Interviewer: The target is laminin subunit alpha from Eumalacostraca, possibly a single domain of it.

Target sequence: MCASGYHGKATKGTPYDCLICACPLPSKTNNFAESCDFLDDGQSIRCDCKEGYVGERCEHCAAGYYGQPEILGQRCQPCQCNENINPNDLDACDYITGHCLTCLNNTYGNACERCAPGYFGDAIALKNCEHHCLAYQHTWSQDI

Starting binder: QQYSKEEEQQLYNILLQQYLKEHPAFAKSVQKVKNEKDPSSAKAKARRQRLKWQLDYYTRKALRKLKQQQ

The two are predicted to dock like this:
Amino acid sequence: MCASGYHGKATKGTPYDCLICACPLPSKTNNFAESCDFLDDGQSIRCDCKEGYVGERCEHCAAGYYGQPEILGQRCQPCQCNENINPNDLDACDYITGHCLTCLNNTYGNACERCAPGYFGDAIALKNCEHHCLAYQHTWSQDI
Amino acid sequence: QQYSKEEEQQLYNILLQQYLKEHPAFAKSVQKVKNEKDPSSAKAKARRQRLKWQLDYYTRKALRKLKQQQ
């Protein structure tokens, strides 16, 4: 059995029994796979990618992540949208830049950090962006 | 447990449908792809490819878990 991120057979314990998975690069820096296996043709590999990576060779970022993992030294990172996006939405953030595109919970801004126009509250910590009338109801019940 | 190629494909299709039921955002993306007016555009091709990568990844991950539990 080869270590995580390598493939082959450890039959003799030689340095050539296990090779680094090229997922997407044959480099420790840009190997984002847990393991990889040969496909049915015996020539191609399929990578079992770590979280945040997709593609046959882990060469693309998953929904909710951004980056260019096929560029040496780069990796996929979670989009930083203050937990105000659906990470399973392909249009939630820009998969190259990480800019937030589709803010939820009545939020807006480049990081979904503000309540949308017409809404009031705290978009980040309390996550209570509500229409003006509802926000006042809450304040009255606590103070009076 | 070992599965034939045919059994594995059937399991894959079942797991894919389960995943789409559990994740409406990806199900909406599938409908967007089906309703695309200009399927030959670069934008439409990129969206189809990204969707394929996402769905295949999660479906195969679920399939691998099933094979390990058997």

Every structure and outcome here comes from computer prediction rather than measurement.

What happens when the binder has glutamate in place of Ala25, aspartate in place of Trp53 and tyrosine in place of Arg60?

Designer: Ala25, in helix 2, rests on target Asn88 and Asp89. In helix 3, Trp53 covers target Val54, Gly55 and His60, and Arg60 lies against target Arg46. The step ranks far better and becomes the running best. Glu25, Asp53 and Tyr60 hydrogen-bond to target Asn86, His60 and Arg46 respectively, while binder Lys61 gains a salt bridge to target Asp48 and a hydrogen bond to the Cys49 backbone. Relieving repulsion between the arginines may help, but no swap can be credited alone.

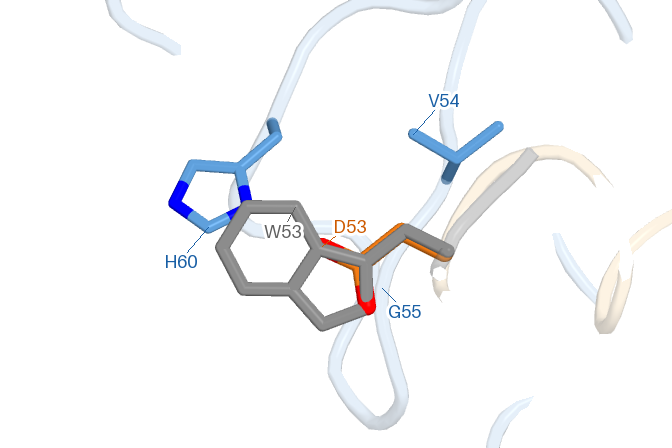
Aspartate (orange) in place of Trp53 (gray), with target Val54, Gly55 and His60 (blue). The close-ups each come from a single predicted structure, whose polar contacts are dashed; the text counts only contacts that most of the models share.

Interviewer: What about asparagine in place of Lys5, leucine in place of Glu25 and tryptophan in place of Tyr57?

Designer: Lys5, in helix 1, pairs with target Asp40, Glu25 meets target Asn86 and Asn88, and Tyr57 lies on target Cys49 and Val54. This is predicted to be neutral, so the running best stands. Asn5 hydrogen-bonds to Asp40, Leu25 also reaches target Asp89, and Trp57 adds a bond to the Cys49 backbone. The new contacts seem roughly equivalent to the old.

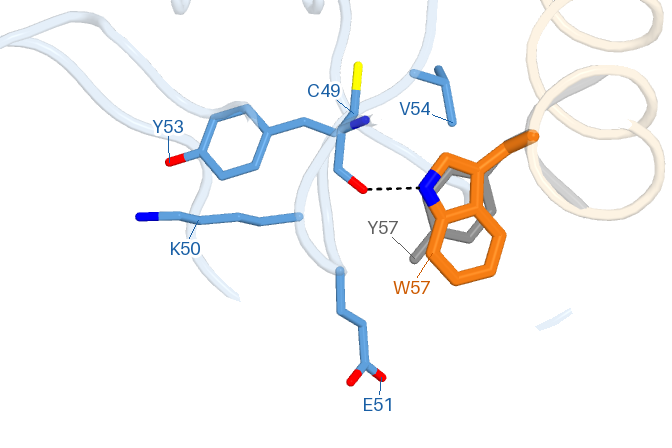
Tryptophan in place of Tyr57, with target Cys49 and Val54.

Interviewer: And asparagine in place of Gln54?

Designer: Gln54, in helix 3, touches target Ala62, Ala63 and Leu90 and hydrogen-bonds to the Ala63 backbone. The swap comes out ahead in the prediction and is carried forward. Asn54 keeps that bond but now sits against target Val54. An amide shorter by one carbon may fit this spot more comfortably.

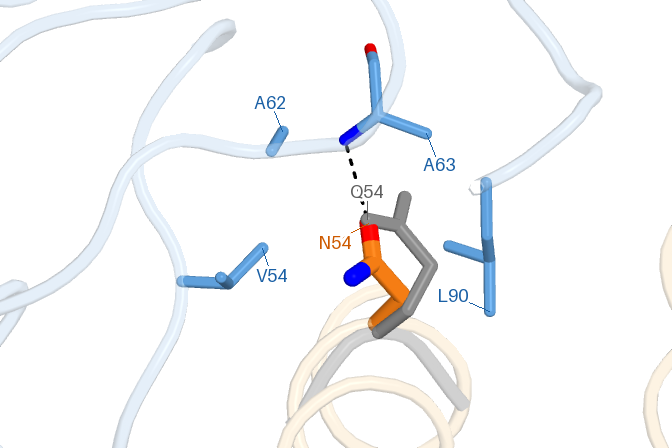
Asparagine in place of Gln54, with target Val54, Ala62, Ala63 and Leu90.

Interviewer: How about histidine in place of Phe26, serine in place of Asp53 and histidine in place of Arg64?

Designer: Phe26 touches target Asn88, Asp53 bonds to target His60, and Arg64 forms a salt bridge with target Asp48. The step ranks far worse and is dropped. The binder cannot be placed reliably, so losing those polar contacts is only a possible cause.

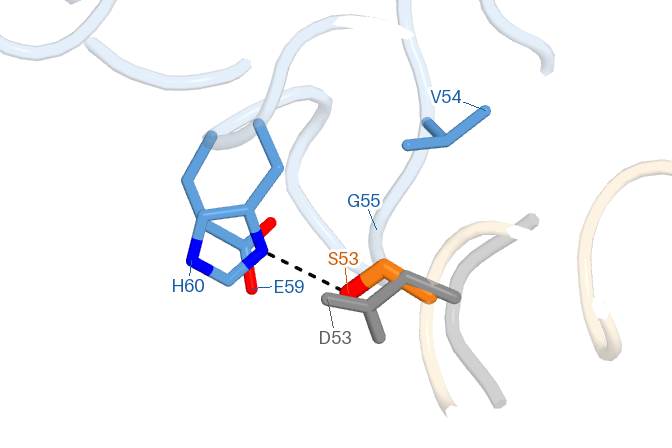
Serine in place of Asp53, with target Val54, Gly55, Glu59 and His60.

Interviewer: What of tyrosine in place of Glu25, lysine in place of Arg47 and lysine in place of Tyr57?

Designer: Glu25 meets target Asn86 and Asn88, Arg47 pairs with target Asp91, and Tyr57 covers target Cys49 and Val54. This comes out behind in the prediction. Tyr25 keeps those neighbours and Lys57 hydrogen-bonds to the target backbone, but Lys47 hardly reaches Asp91, and binder Lys61 loses its hold on target Asp48 and Cys49. The lost salt bridges may outweigh the new bonds.

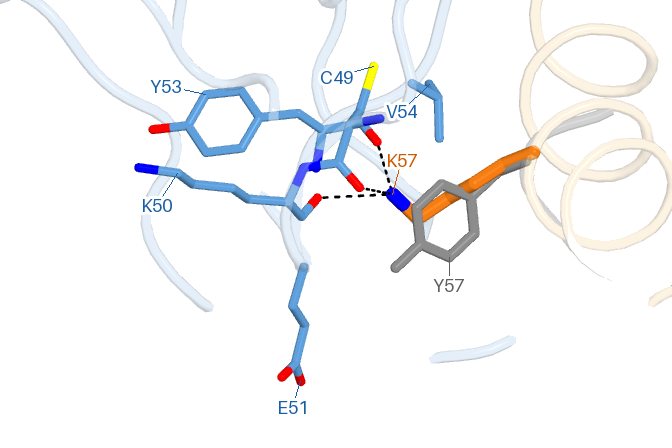
Lysine in place of Tyr57, with target Cys49, Lys50, Tyr53 and Val54.

Interviewer: And methionine in place of Leu51, histidine in place of Tyr60 and alanine in place of Arg64?

Designer: These helix 3 residues contact target Leu90, Arg46 and Asp48 respectively. The combination is predicted to be strongly deleterious. Met51 still meets Leu90, but binder His60 and Ala64 make no lasting contact, which suggests this end of the helix loosens.

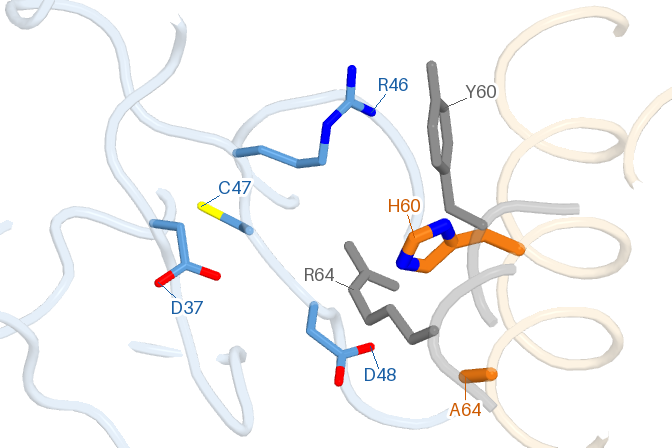
Alanine in place of Arg64 and histidine in place of Tyr60, with target Arg46 and Asp48.

Interviewer: What about phenylalanine in place of Leu51, leucine in place of Tyr60 and glycine in place of Lys61?

Designer: Leu51 rests on target Leu90, Tyr60 on target Arg46, and Lys61 holds target Asp48 and Cys49. The design ranks far worse, with no dependable placement. Glycine cannot form the salt bridge and tends to destabilize helices, so it may contribute.

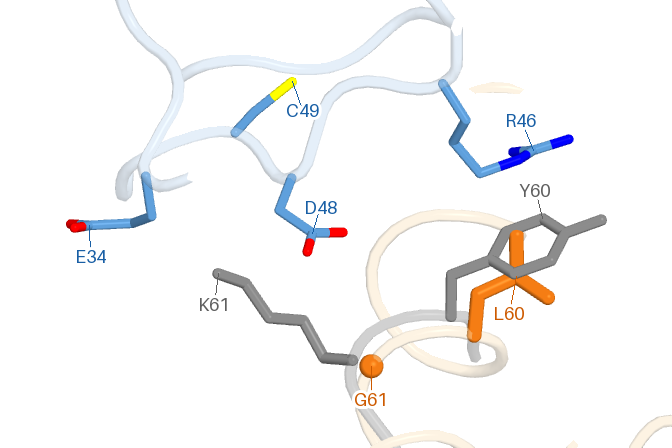
Glycine in place of Lys61 and leucine in place of Tyr60, with target Arg46, Asp48 and Cys49.

Interviewer: Suppose it has histidine in place of Lys5, asparagine in place of Tyr60 and arginine in place of Lys61?

Designer: The lysines pair with target Asp40 and Asp48, and Tyr60 lies on target Arg46. That ranks worse. His5 and Asn60 have no stable partner, and Arg61 only grazes target Cys49. Positive charge alone apparently does not guarantee the bridge to Asp48.

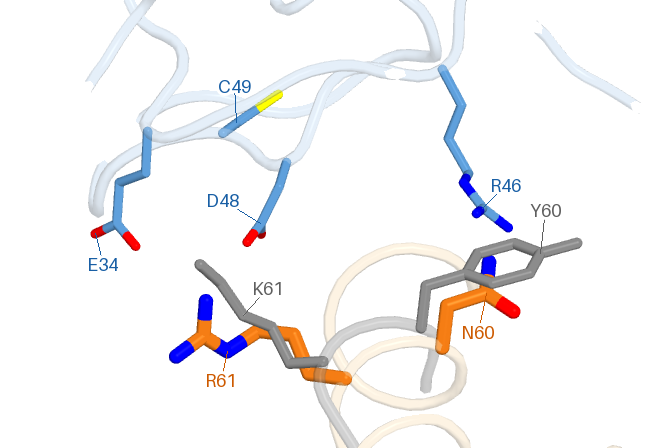
Arginine in place of Lys61 and asparagine in place of Tyr60, with target Arg46, Asp48 and Cys49.

Interviewer: And tyrosine in place of Glu25, phenylalanine in place of Leu51 and glutamate in place of Arg64?

Designer: Glu25 sits by target Asn86 and Asn88, Leu51 on target Leu90, and Arg64 on target Asp48. The step comes out far behind in the prediction. Tyr25 reaches target Leu104 and Phe51 keeps Leu90, but Glu64 disengages. Repulsion from Asp48 is a plausible contributor.

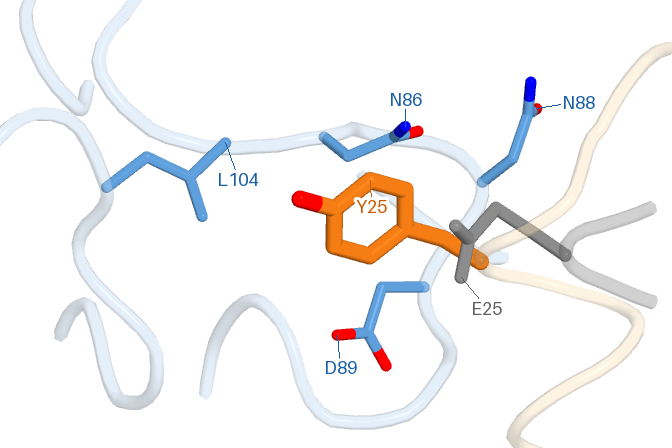
Tyrosine in place of Glu25, with target Asn86, Asn88, Asp89 and Leu104.

Interviewer: What does arginine in place of Lys32 do?

Designer: Lys32, in helix 2, forms a salt bridge with target Asp91. The swap is predicted to be neutral and is not kept. Arg32 makes the same bridge, so either positive side chain seems to serve.

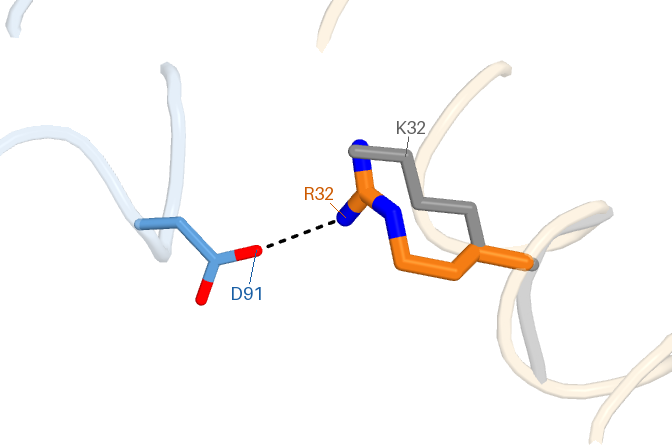
Arginine in place of Lys32, with target Asp91.

Interviewer: How about valine in place of Arg50, aspartate in place of Asn54 and glutamate in place of Lys61?

Designer: Arg50 lies against target Leu90 and Tyr95 and bonds to the Leu90 backbone. Asn54 bonds to target Ala63, and Lys61 pairs with target Asp48. This ranks far worse, and the binder's position becomes uncertain. Lost hydrogen bonds and an acid facing Asp48 could both matter.

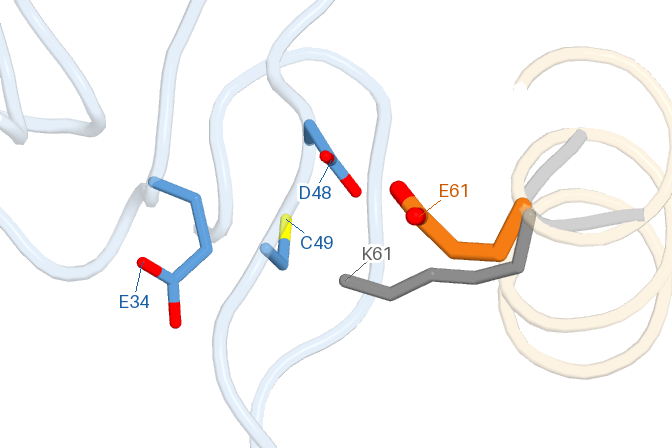
Glutamate in place of Lys61, overlaid on the earlier design's pose, with target Glu34, Asp48 and Cys49.

Interviewer: And arginine in place of Lys32, isoleucine in place of Leu51 and aspartate in place of Asn54?

Designer: The old residues contact target Asp91, Leu90 and Ala63 respectively. The step is predicted to be strongly deleterious, leaving no trustworthy arrangement. Arg32 is neutral alone, so suspicion falls on the others: isoleucine branches close to the helix backbone, and aspartate lacks asparagine's side-chain hydrogen-bond donor.

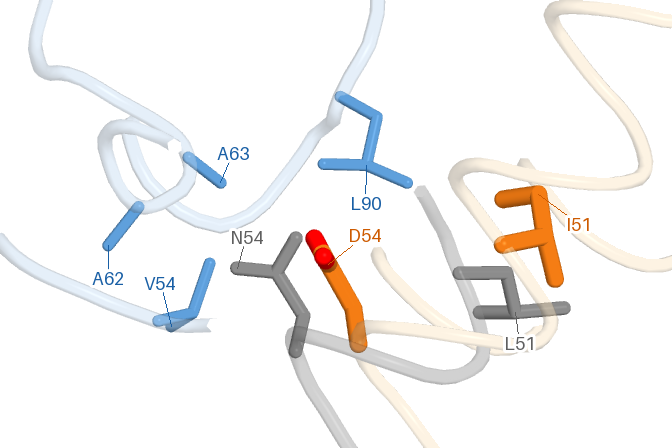
Aspartate in place of Asn54 and isoleucine in place of Leu51, with target Val54, Ala63 and Leu90.

Interviewer: What of glutamate in place of Arg50, phenylalanine in place of Leu51 and phenylalanine in place of Tyr60?

Designer: Arg50 and Leu51 share target Leu90, and Tyr60 meets target Arg46. The result ranks far worse, with no reliable contacts to interpret. Reversing a charge near the target's acidic loop around Leu90 may hurt, though the swaps cannot be separated.

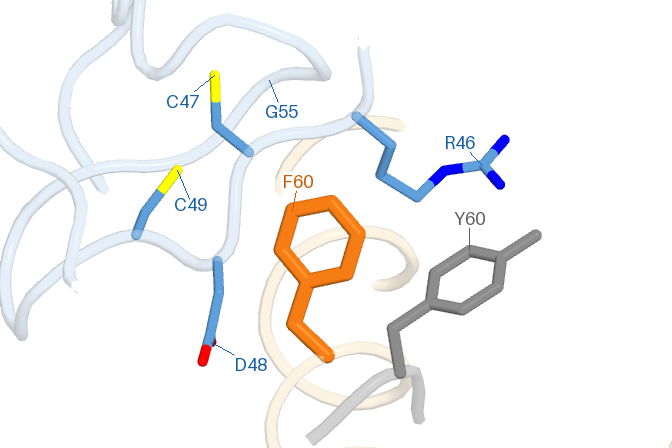
Phenylalanine in place of Tyr60, overlaid on the earlier design's pose, with target Arg46, Cys47 and Asp48.

Interviewer: What about glycine in place of Gln1, phenylalanine in place of Tyr19 and asparagine in place of His23?

Designer: Gln1 starts the chain, Tyr19 is in helix 1 and His23 is in the following loop, and none consistently touches the target. The step is predicted to be beneficial and becomes the running best. Asn23 just brushes target Asn88 and the others stay clear, so the contacts do not explain the gain.

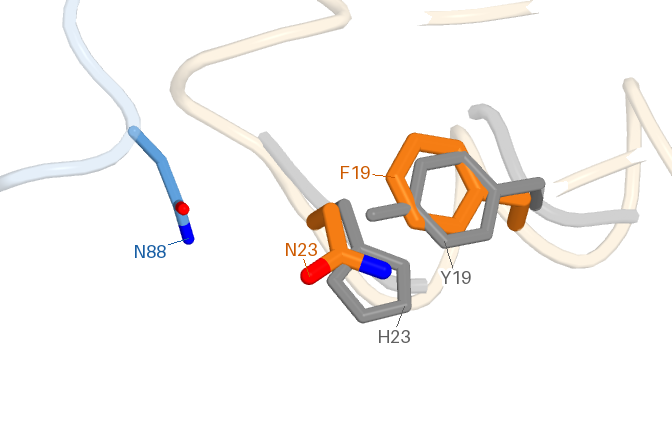
Asparagine in place of His23 and phenylalanine in place of Tyr19, with target Asn88.

Interviewer: And lysine in place of Arg48?

Designer: Binder Arg48, in helix 3, has no regular target partner. The swap ranks about level and is not adopted. Lys48 has no partner either, which probably explains it.

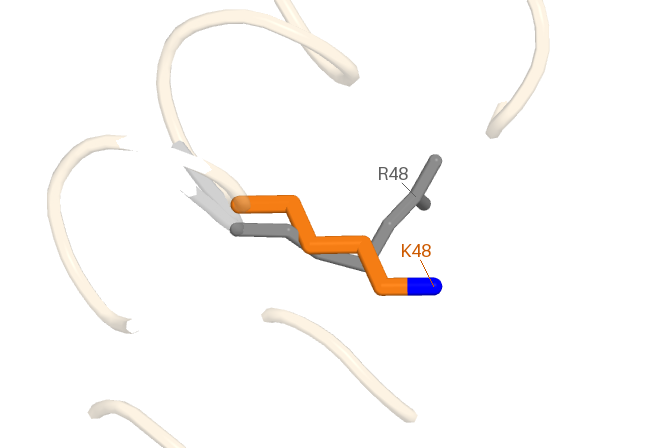
Lysine in place of Arg48, with no target residue near enough to draw.

Interviewer: How does alanine in place of Ser29 fare?

Designer: Ser29, in helix 2, only skims target Leu90. The swap is predicted to be neutral, leaving the running best unchanged. Ala29 is equally peripheral, so the hydroxyl seems dispensable.

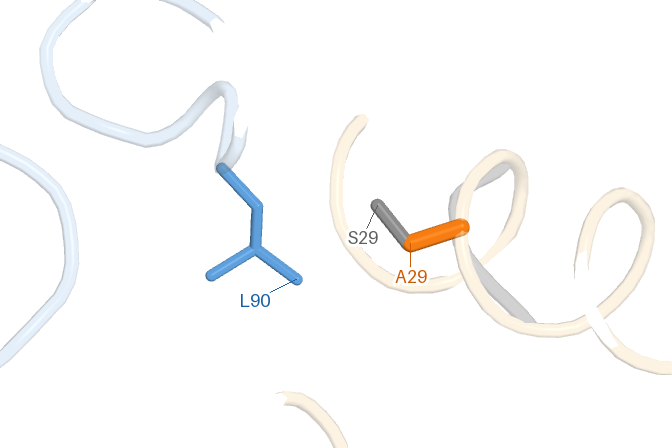
Alanine in place of Ser29, with target Leu90.

Interviewer: What if alanine in place of Ser29 and lysine in place of Arg48 come with valine in place of Ala46?

Designer: Ser29 skims target Leu90, while Ala46 and Arg48 make no lasting contact. The design comes out about even in the prediction and is not kept. Val46 reaches target Tyr95 and binder Glu25 slips off target Asp89, perhaps an even trade.

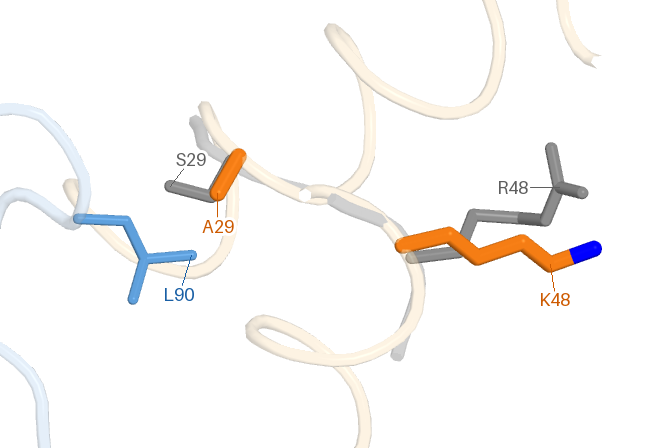
Alanine in place of Ser29 and lysine in place of Arg48, with target Leu90.

Interviewer: And histidine in place of Asn23, phenylalanine in place of Glu25 and glutamine in place of Arg64?

Designer: Asn23 brushes target Asn88, Glu25 lies along target Asn86, Asn88 and Asp89, and Arg64 pairs with target Asp48. This ranks worse. His23 and Phe25 keep similar contacts while Gln64 loses Asp48, making the missing salt bridge the likeliest cause.

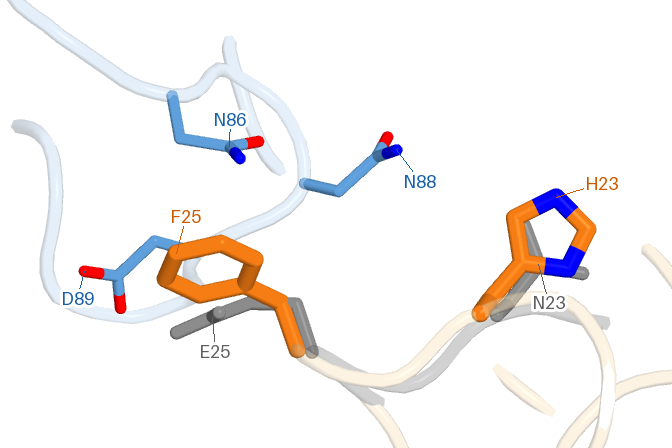
Phenylalanine in place of Glu25 and histidine in place of Asn23, with target Asn86, Asn88 and Asp89.

Interviewer: Which design is best overall?

Designer: The one carrying Gly1, Phe19, Asn23, Glu25, Asp53, Asn54 and Tyr60. It ranks far better than the start, and its interface is predicted with confidence.

Its sequence: GQYSKEEEQQLYNILLQQFLKENPEFAKSVQKVKNEKDPSSAKAKARRQRLKDNLDYYTYKALRKLKQQQ

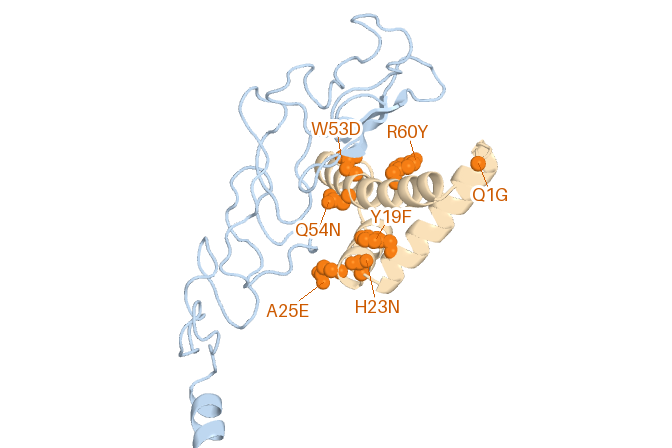
The whole final complex, with the target pale blue, the binder pale orange and side chains that differ from the start as orange spheres.

Interviewer: What does this target want from a binder?

Designer: The predictions favor an interface carried mainly by helix 3, with positive side chains facing the target's aspartates: Lys61 and Arg64 at Asp48, and Arg47 with lysine or arginine at position 32 at Asp91. They also favor keeping Arg50 and Leu51 against target Leu90, Asp53 by target His60, an aromatic at position 57 over target Cys49 and Val54, and Tyr60 against target Arg46. The clearest single preference is a short, neutral amide at binder position 54, bonded to the backbone of target Ala63.

They disfavor acids at binder positions 50, 54, 61 and 64, and designs that give up Leu51, Tyr60 or the bridges to target Asp48. Those warnings come from combined swaps, so each position's share remains uncertain.